Nanobody mutations against an iron-sulfur cluster assembly protein

Target sequence: MEGESKTADGLTTAKVYAKLREIHDPEIGAPITEIKLIDQVDIKDGVVAVKFHLTIPFCPPFFAVKIATDIVDAVSTLDGVKSVSLEVSNHYLADKLNKLFAARKSRDVTSNSLPVAHA

Starting binder, a nanobody of 119 residues: QVQLQESGGGLVQAGGSLRLSCAASGIISSNDLLAWYRQTPGKQRERIAIIAGNGYTNYVDSVKGRFTISRDDAKNTMYLQMNSLIPEDTAVYYCNLKRYPPGGMEEFWGRGTQVTVSS

This is the structural model for those sequences.
């Protein structure tokens, strides 16, 4: 893991990766960090941007939604996180999934409701 | 549709090694998940190793560090290298291929090969 990015609340990429390793790929069963599904983590002004990919381009899209939901849930527990921005690759519906993730982020910023991702 | 055939099983002394092969009658693609399972009489079949098309793997704890799954998609073959064998590894070993065509899932099994580890 390259370099540590910090905010006033001590939010760092190292802390984000520690949370991400709690998440397991639903098919392979290994921590998503161990099988290197996480391509990039950036932190800016409390926004944590996570880019990840899938191992099987034609798998049911709910696998991507499950991983995305788990990422948001885990990373949002960290102090200093205002929102989580997601981008998925290596899936035949990646463009549609990324539009869903972007629309969900926008709604969550304006809502007190719990984040919900349905499979 | 896809036929899988295991080979390389047999009787081996504790501490020894075996290499299992699984040949497919059809094309193995990078979108296919390949796995090895094993089963002892009266117990449920257990997945012990899995490998994705990009080379990512996972193992159950009981074989981690001793067994290595690999795939050669150009030869339509997968392998299980089994080292440091112990009597508890005695089982029928099955290869498995899981495929996600758009909108579906297909799963194929080999007939199994017996591995017997004598003390």
């Amino acid at each position: 893991m390259e370099g540590e990015s910090k905010t006033a609340d001590g939010l760092t990429t190292a802390k984000v990766y520690a949370k991400l390793r709690e998440i397991h790929d639903p098919e392979i069963g290994a921590p998503i960090t161990e099988i290197k599904l996480i391509d990039q983590v950036d932190i800016k002004d409390g926004v944590v941007a996570v880019k990840f990919h899938l191992t099987i381009p034609f798998c049911p899209p709910f696998f991507a939604v499950k991983i995305a939901t788990d990422i948001v849930d885990a990373v949002s527990t960290l102090d200093g996180v205002k929102s989580v921005s997601l981008e998925v690759s290596n899936h035949y519906l990646a463009d549609k999934l990324n539009k869903l993730f972007a629309a969900r982020k926008s709604r969550d910023v304006t809502s007190n409701s719990l984040p919900v991702a349905h499979a | 549709q896809v036929q899988l055939q295991e080979s390389g099983g047999g009787l081996v002394q504790a501490g020894g090694s075996l290499r299992l092969s699984c040949a497919a009658s059809g094309i193995i693609s990078s979108n296919d998940l390949l796995a090895w399972y094993r089963q002892t009489p009266g117990k449920q079949r257990e997945r012990i190793a899995i490998i994705a098309g990009n080379g990512y793997t996972n193992y159950v704890d009981s074989v981690k560090g001793r067994f290595t799954i690999s795939r050669d998609d150009a030869k339509n073959t997968m392998y299980l290298q089994m080292n440091s064998l112990i009597p508890e590894d005695t089982a029928v070993y099955y290869c498995n291929l899981k495929r996600y065509p758009p909108g579906g899932m297909e799963e194929f099994w080999g007939r199994g090969t017996q591995v017997t580890v004598s003390s």

The site on the target is mostly loop. One stretch presents acidic Glu27 beside Ile28 and Ala30, and another runs through Thr55, Ile56, Phe58, Cys59 and Pro60, with helical Ile35 and Phe63 nearby. Numbering is sequential along each chain and follows no antibody scheme. All structures and binding outcomes here are computed predictions, not measurements. Each step mutates the parent, meaning the best binder so far, and only improvements are carried forward.

The first step combines Lys98Gly and Pro102Ile in CDR3. Lys98 forms a salt bridge with target Glu27, and Pro102 rests against target Phe58. Against the parent, the pair likely loses on binding by a wide margin. No reliable complex emerges. Losing the charge pair or loosening the loop could each be responsible.

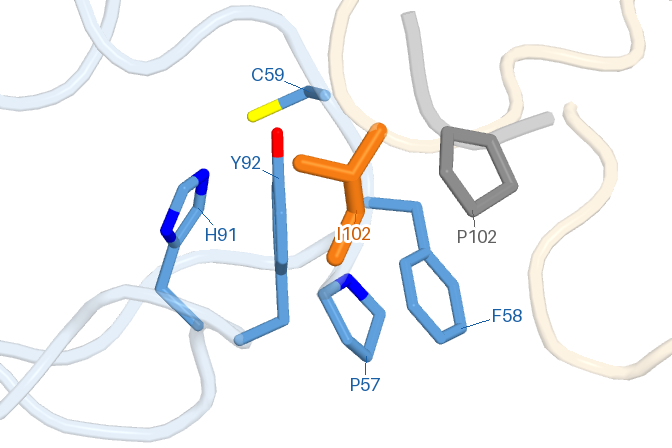
Pro102Ile overlaid on the parent's pose near target Phe58 and Tyr92, with the old side chain gray, the new one orange and the target blue. Throughout, dashed lines are the polar contacts of just the one model drawn; the text counts only contacts that most of the models share.

Asn54Lys changes a CDR2 residue that only grazes target Thr55. The variant is predicted to gain affinity and becomes the parent. Lys54 finds no lasting contact, but binder Ala52 now meets target Ile56 and binder Tyr56 hydrogen-bonds to target His53, while Pro102 leaves target Phe58. The benefit seems indirect, perhaps a resettling of CDR2.

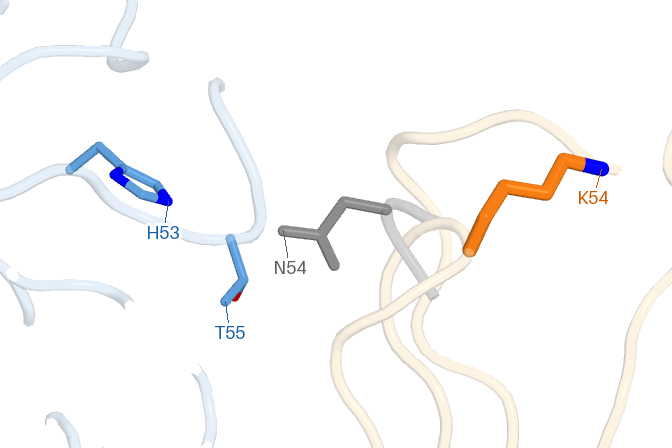
Asn54Lys beside target His53 and Thr55.

Tyr56His replaces the CDR2 ring that lies against target Ile35, Leu37 and Thr55 and bonds to His53. The predicted outcome is a loss of affinity. Histidine keeps only target Ile35, adding a hydrogen bond to its backbone. Pro102 regains target Phe58, but binder Asn31 and Ala52 lose their contacts. A polar ring may suit this partly hydrophobic patch poorly.

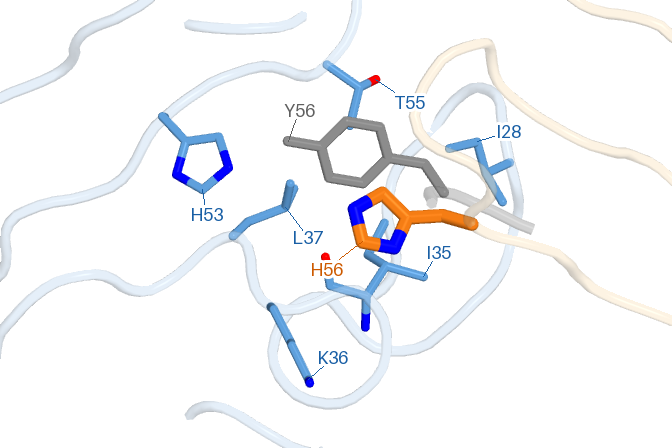
Tyr56His with target Ile35, Leu37, His53 and Thr55.

Next come Leu33Asn in CDR1 and Ile50Val in CDR2. Leu33 sits against target Glu27 and Ile56, and Ile50 against target Ile28. Engineered into the parent, the mutations greatly loosen modelled binding. Val50 still reaches target Ile28, whereas Asn33 hardly meets the surface, and peripheral contacts rearrange. Lost hydrophobic packing at position 33 is the likelier cause, though the pair is not separated.

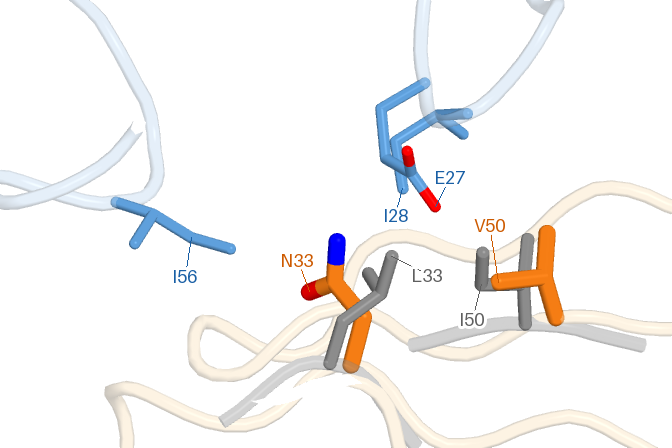
Leu33Asn and Ile50Val with target Glu27, Ile28 and Ile56.

Asn31Ser and Ile50Leu alter the CDR1 residue lying on target Phe58 and the CDR2 residue lying on target Ile28. With both, predicted affinity falls sharply. The binder has no dependable placement. Serine's shorter reach and leucine's different branching are both plausible causes.

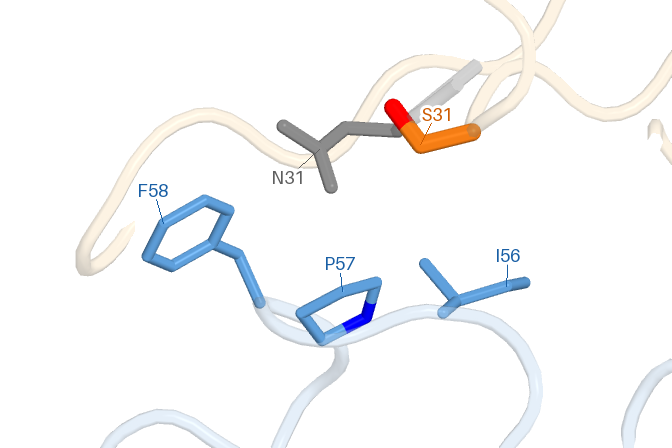
Asn31Ser near target Ile56, Pro57 and Phe58.

The binder is altered by Lys98His alone, at the salt bridge to target Glu27. Its predicted grip is thereby much loosened, and no convincing pose remains. Histidine is shorter and mostly neutral, so this parent probably needs a long, positive side chain to meet the carboxylate.

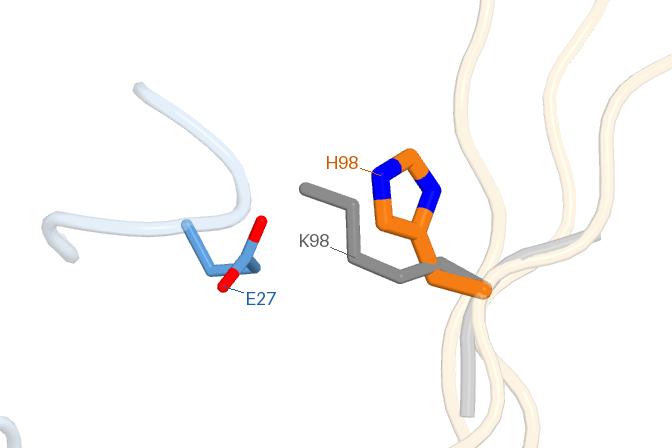
Lys98His overlaid on the parent's pose beside target Glu27.

Leu33Arg comes with Asn58Met. Leu33 contacts target Glu27 and Ile56, while Asn58 in CDR2 hydrogen-bonds to the backbone of target Ile28 and lies against Ile28 and Ala30. Against the parent, the pair likely loses heavily on binding. Arg33 forms a salt bridge with target Glu27 but gives up Ile56, and Met58 keeps the packing without the hydrogen bond. The new charge pair apparently cannot repay those losses.

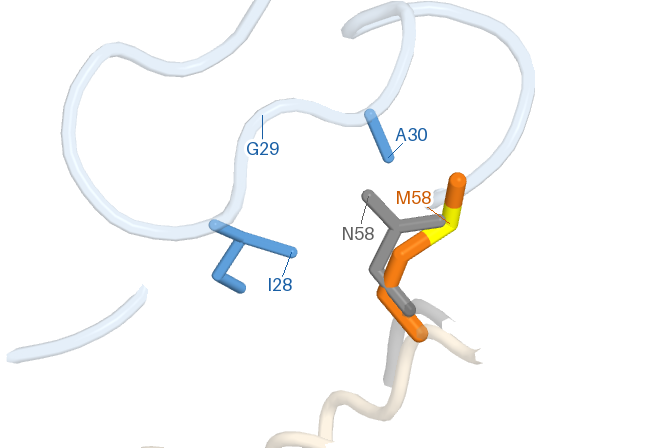
Asn58Met with target Ile28, Gly29 and Ala30.

Tyr56Ala and Pro101Arg remove the ring from target Ile35, Leu37, His53 and Thr55 and replace a CDR3 proline that has no stable contact. The variant is expected to gain affinity and becomes the parent. Ala56 touches only target Ile35, and Arg101 brushes target Phe58. Pro102 now lies against target Phe58 and Tyr92, while binder Asn31 and Ala52 lose their contacts. CDR3 may seat better, but neither mutation can be credited alone. The tyrosine is evidently dispensable here.

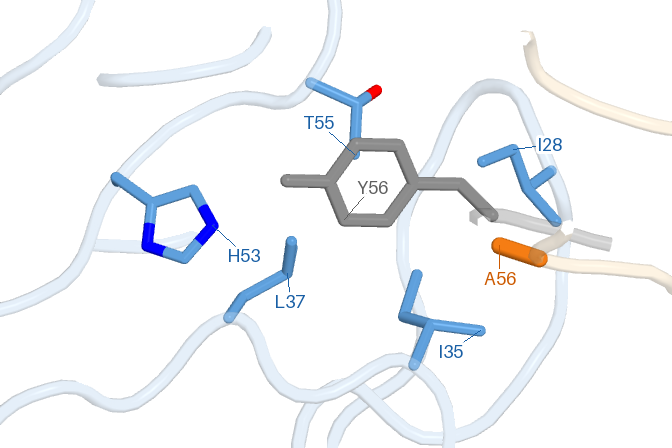
Tyr56Ala with target Ile35, Leu37, His53 and Thr55.

Arg101Asn changes the residue that skims target Phe58. The predicted outcome is essentially no change in affinity, so Arg101 stays. Asparagine makes the same marginal contact, suggesting that the arginine's charge contributes little.

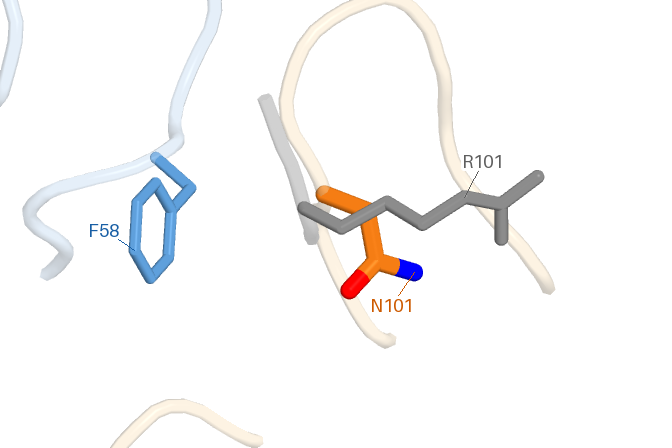
Arg101Asn beside target Phe58.

The next step pairs Asn58Phe with Tyr100Ile. Asn58 bonds to the backbone of target Ile28 and Gly29. Tyr100 in CDR3 hydrogen-bonds to target Glu27 and nestles against Ile56, Phe58, Cys59 and Pro60. Engineered into the parent, the mutations drastically weaken predicted binding. No trustworthy complex forms. Neither new side chain can hydrogen-bond, and isoleucine lacks the ring's broad face, so both may contribute.

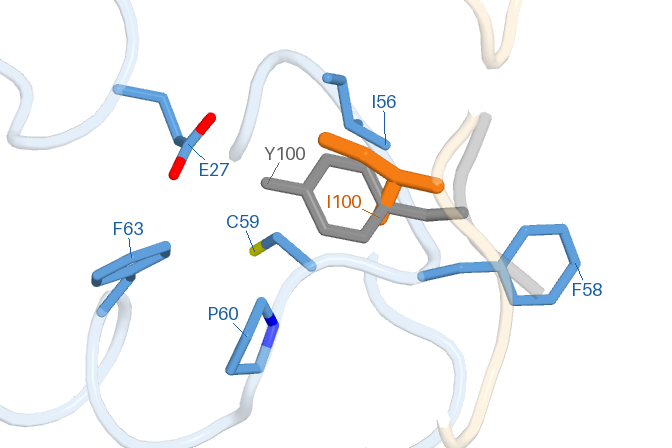
Tyr100Ile among target Glu27, Ile56, Phe58, Cys59 and Pro60.

Asn58Arg and Lys98Tyr change the residues that hold the target's Ile28 and Gly29 backbone and its Glu27 side chain. With these, affinity will probably drop steeply, and the pose becomes uncertain. Tyrosine cannot form the salt bridge, and arginine may be too long for asparagine's close approach to the backbone.

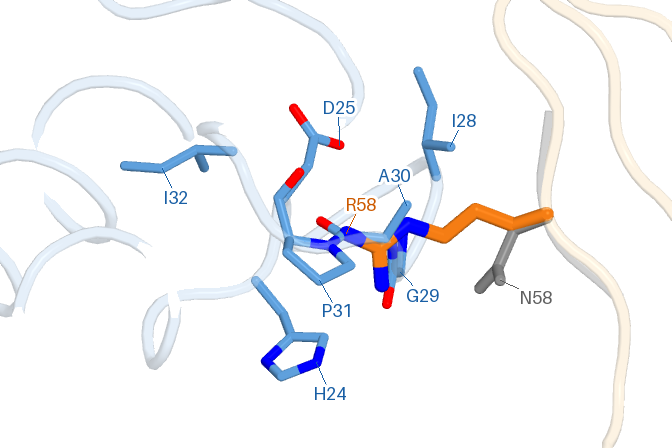
Asn58Arg overlaid on the parent's pose near target Ile28, Gly29 and Ala30.

The binder is altered by Tyr100Asn and Arg101Leu, affecting the ring between target Glu27 and Pro60 and its neighbour at the edge of target Phe58. Its modelled grip is greatly loosened, with no credible placement. Since position 101 tolerates asparagine and contacts little, the missing ring is the stronger suspect.

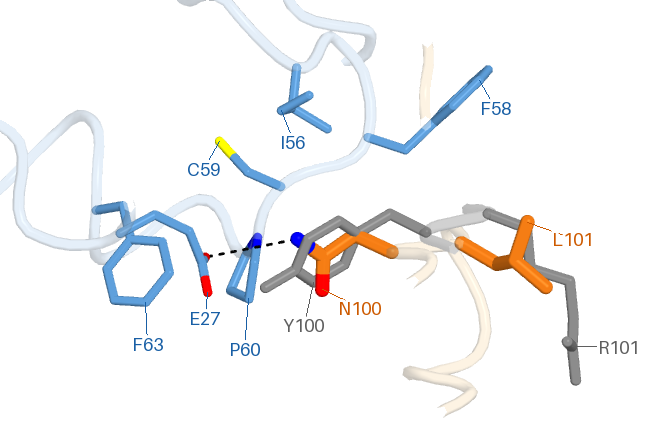
Tyr100Asn and Arg101Leu with target Glu27, Ile56, Phe58 and Pro60.

Ser29Ile changes a CDR1 residue with no regular target contact, and Asn58Tyr replaces the amide bonded to the target's Ile28 and Gly29 backbone. Against the parent, the pair likely loses on binding. Ile29 stays clear of the target. Tyr58 covers target Ile28, Gly29 and Ala30 without the hydrogen bonds, and Tyr100 picks up target Phe63. Extra packing seems a poor substitute for backbone bonding.

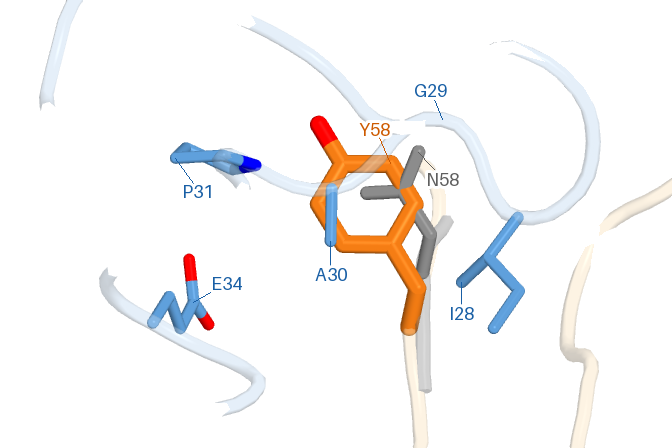
Asn58Tyr with target Ile28, Gly29 and Ala30.

Ile50Val and Ala52Lys both lie in CDR2, where Ile50 presses on target Ile28 and Ala52 just reaches it. The variant is predicted to gain affinity and becomes the parent. Val50 keeps its contact. Lys52 forms salt bridges with target Asp25 and Glu27 and lays its chain along Ile28, Thr55 and Ile56. Binder Asn31 now meets target Ile56 and Phe58, bonding to the latter's backbone, while Lys98 loses its salt bridge and Asn58 its packing on target Ile28. Lysine plausibly suits this mix of acidic and hydrophobic groups, and valine may make room for it, though neither is tested alone.

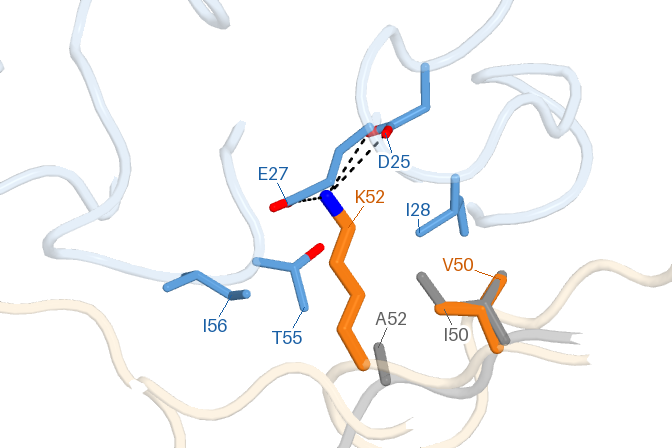
Ala52Lys and Ile50Val with target Asp25, Glu27, Ile28, Thr55 and Ile56.

Ser30Gly and Lys98Arg change a CDR1 residue that skirts target Thr55, Ile56 and Pro57 and a lysine that now has no steady partner. The predicted outcome is about the same affinity, and the parent is kept. Contacts are unchanged. Position 98 may be tolerant here because the charge is preserved, or because Lys52 now serves target Glu27.

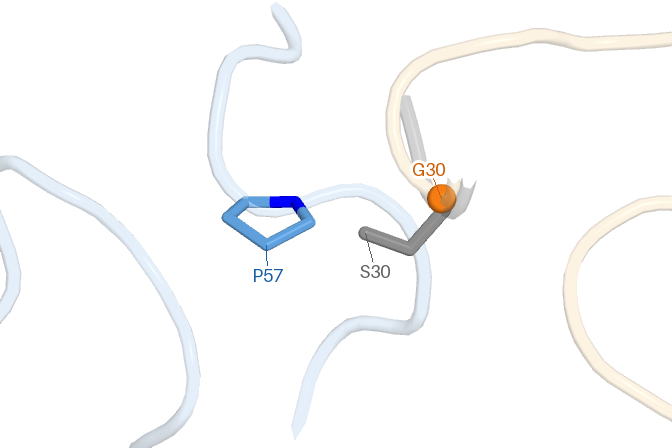
Ser30Gly near target Pro57.

Ser29Ile is paired with Glu106Leu in CDR3, and neither original residue holds on to the target. Engineered into the parent, the mutations severely loosen predicted binding. The new side chains also stay off the target, but the binder shifts and Asn31 loses its contacts with target Ile56 and Phe58. Direct contacts do not explain the shift; altered loop shape might.

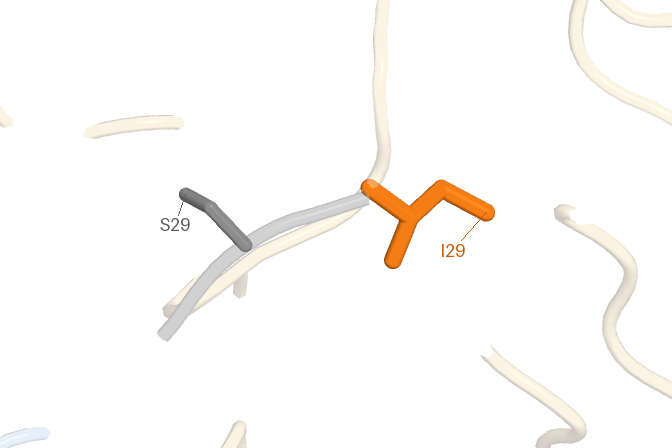
Ser29Ile with the parent overlaid on the new pose, and no target residue near enough to draw.

Gly53Tyr changes a CDR2 residue that grazes target Thr55, and Tyr100Phe removes the hydroxyl that bonds to target Glu27. With both, affinity will probably decrease. Tyr53 adds no real contact. Phe100 keeps target Ile56, Phe58, Cys59 and Pro60 but lets go of Glu27, and nearby contacts reshuffle. The hydroxyl probably helps, although replacing a flexible glycine could also cost something.

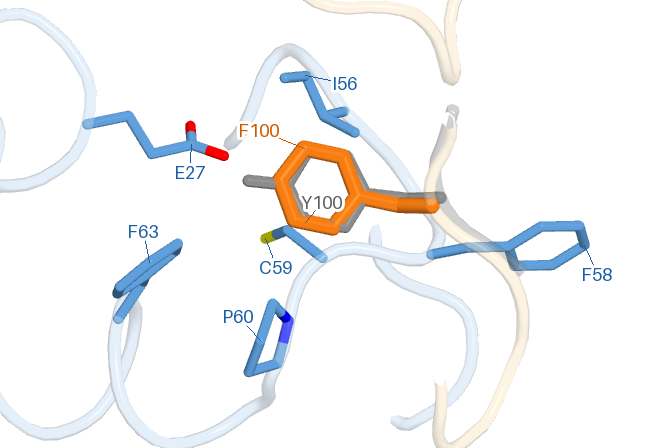
Tyr100Phe among target Glu27, Ile56, Phe58, Cys59 and Pro60.

The best design carries Ile50Val, Ala52Lys, Asn54Lys, Tyr56Ala and Pro101Arg. It is predicted to bind far better than the starting nanobody, with a confidently modelled interface.

Final sequence: QVQLQESGGGLVQAGGSLRLSCAASGIISSNDLLAWYRQTPGKQRERIAVIKGKGATNYVDSVKGRFTISRDDAKNTMYLQMNSLIPEDTAVYYCNLKRYRPGGMEEFWGRGTQVTVSS

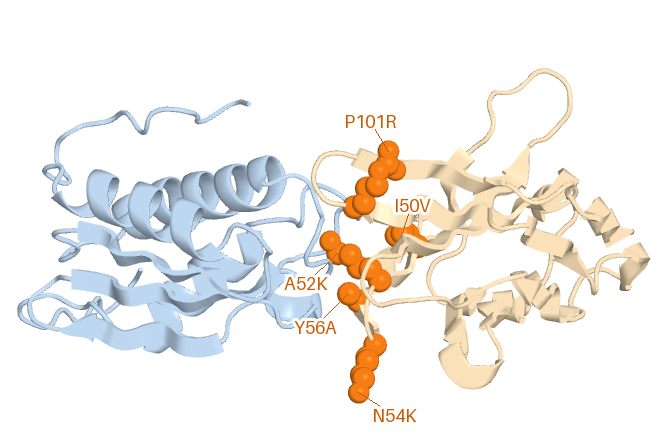
The final complex, with the target pale blue, the binder pale orange and side chains that differ from the start as orange spheres.

Against this target, the predictions favor a long, positive side chain at the acidic loop, supplied first by Lys98 and finally by Lys52, which reaches both target Asp25 and Glu27. They favor tyrosine at binder position 100, with its ring against target Ile56, Phe58, Cys59 and Pro60 and its hydroxyl on Glu27. The target backbone around Glu27 and Ile28 takes hydrogen bonds from Asn58 and from framework Arg47, which is never varied. Compact hydrophobic residues complete the fit: Leu33 on target Ile56, Val50 on Ile28, Ala56 on Ile35, and Pro102 on Phe58 and Tyr92. Binder Asn31 adds a bond to the target's Phe58 backbone.

The predictions disfavor histidine at binder position 56 and removing the charge at 98 while it is the partner of target Glu27. On the evidence of paired mutations, they also disfavor polar or charged residues at 33, larger replacements for Asn58, loss of the ring at 100, and added hydrophobic residues at 29 and 106, away from the interface.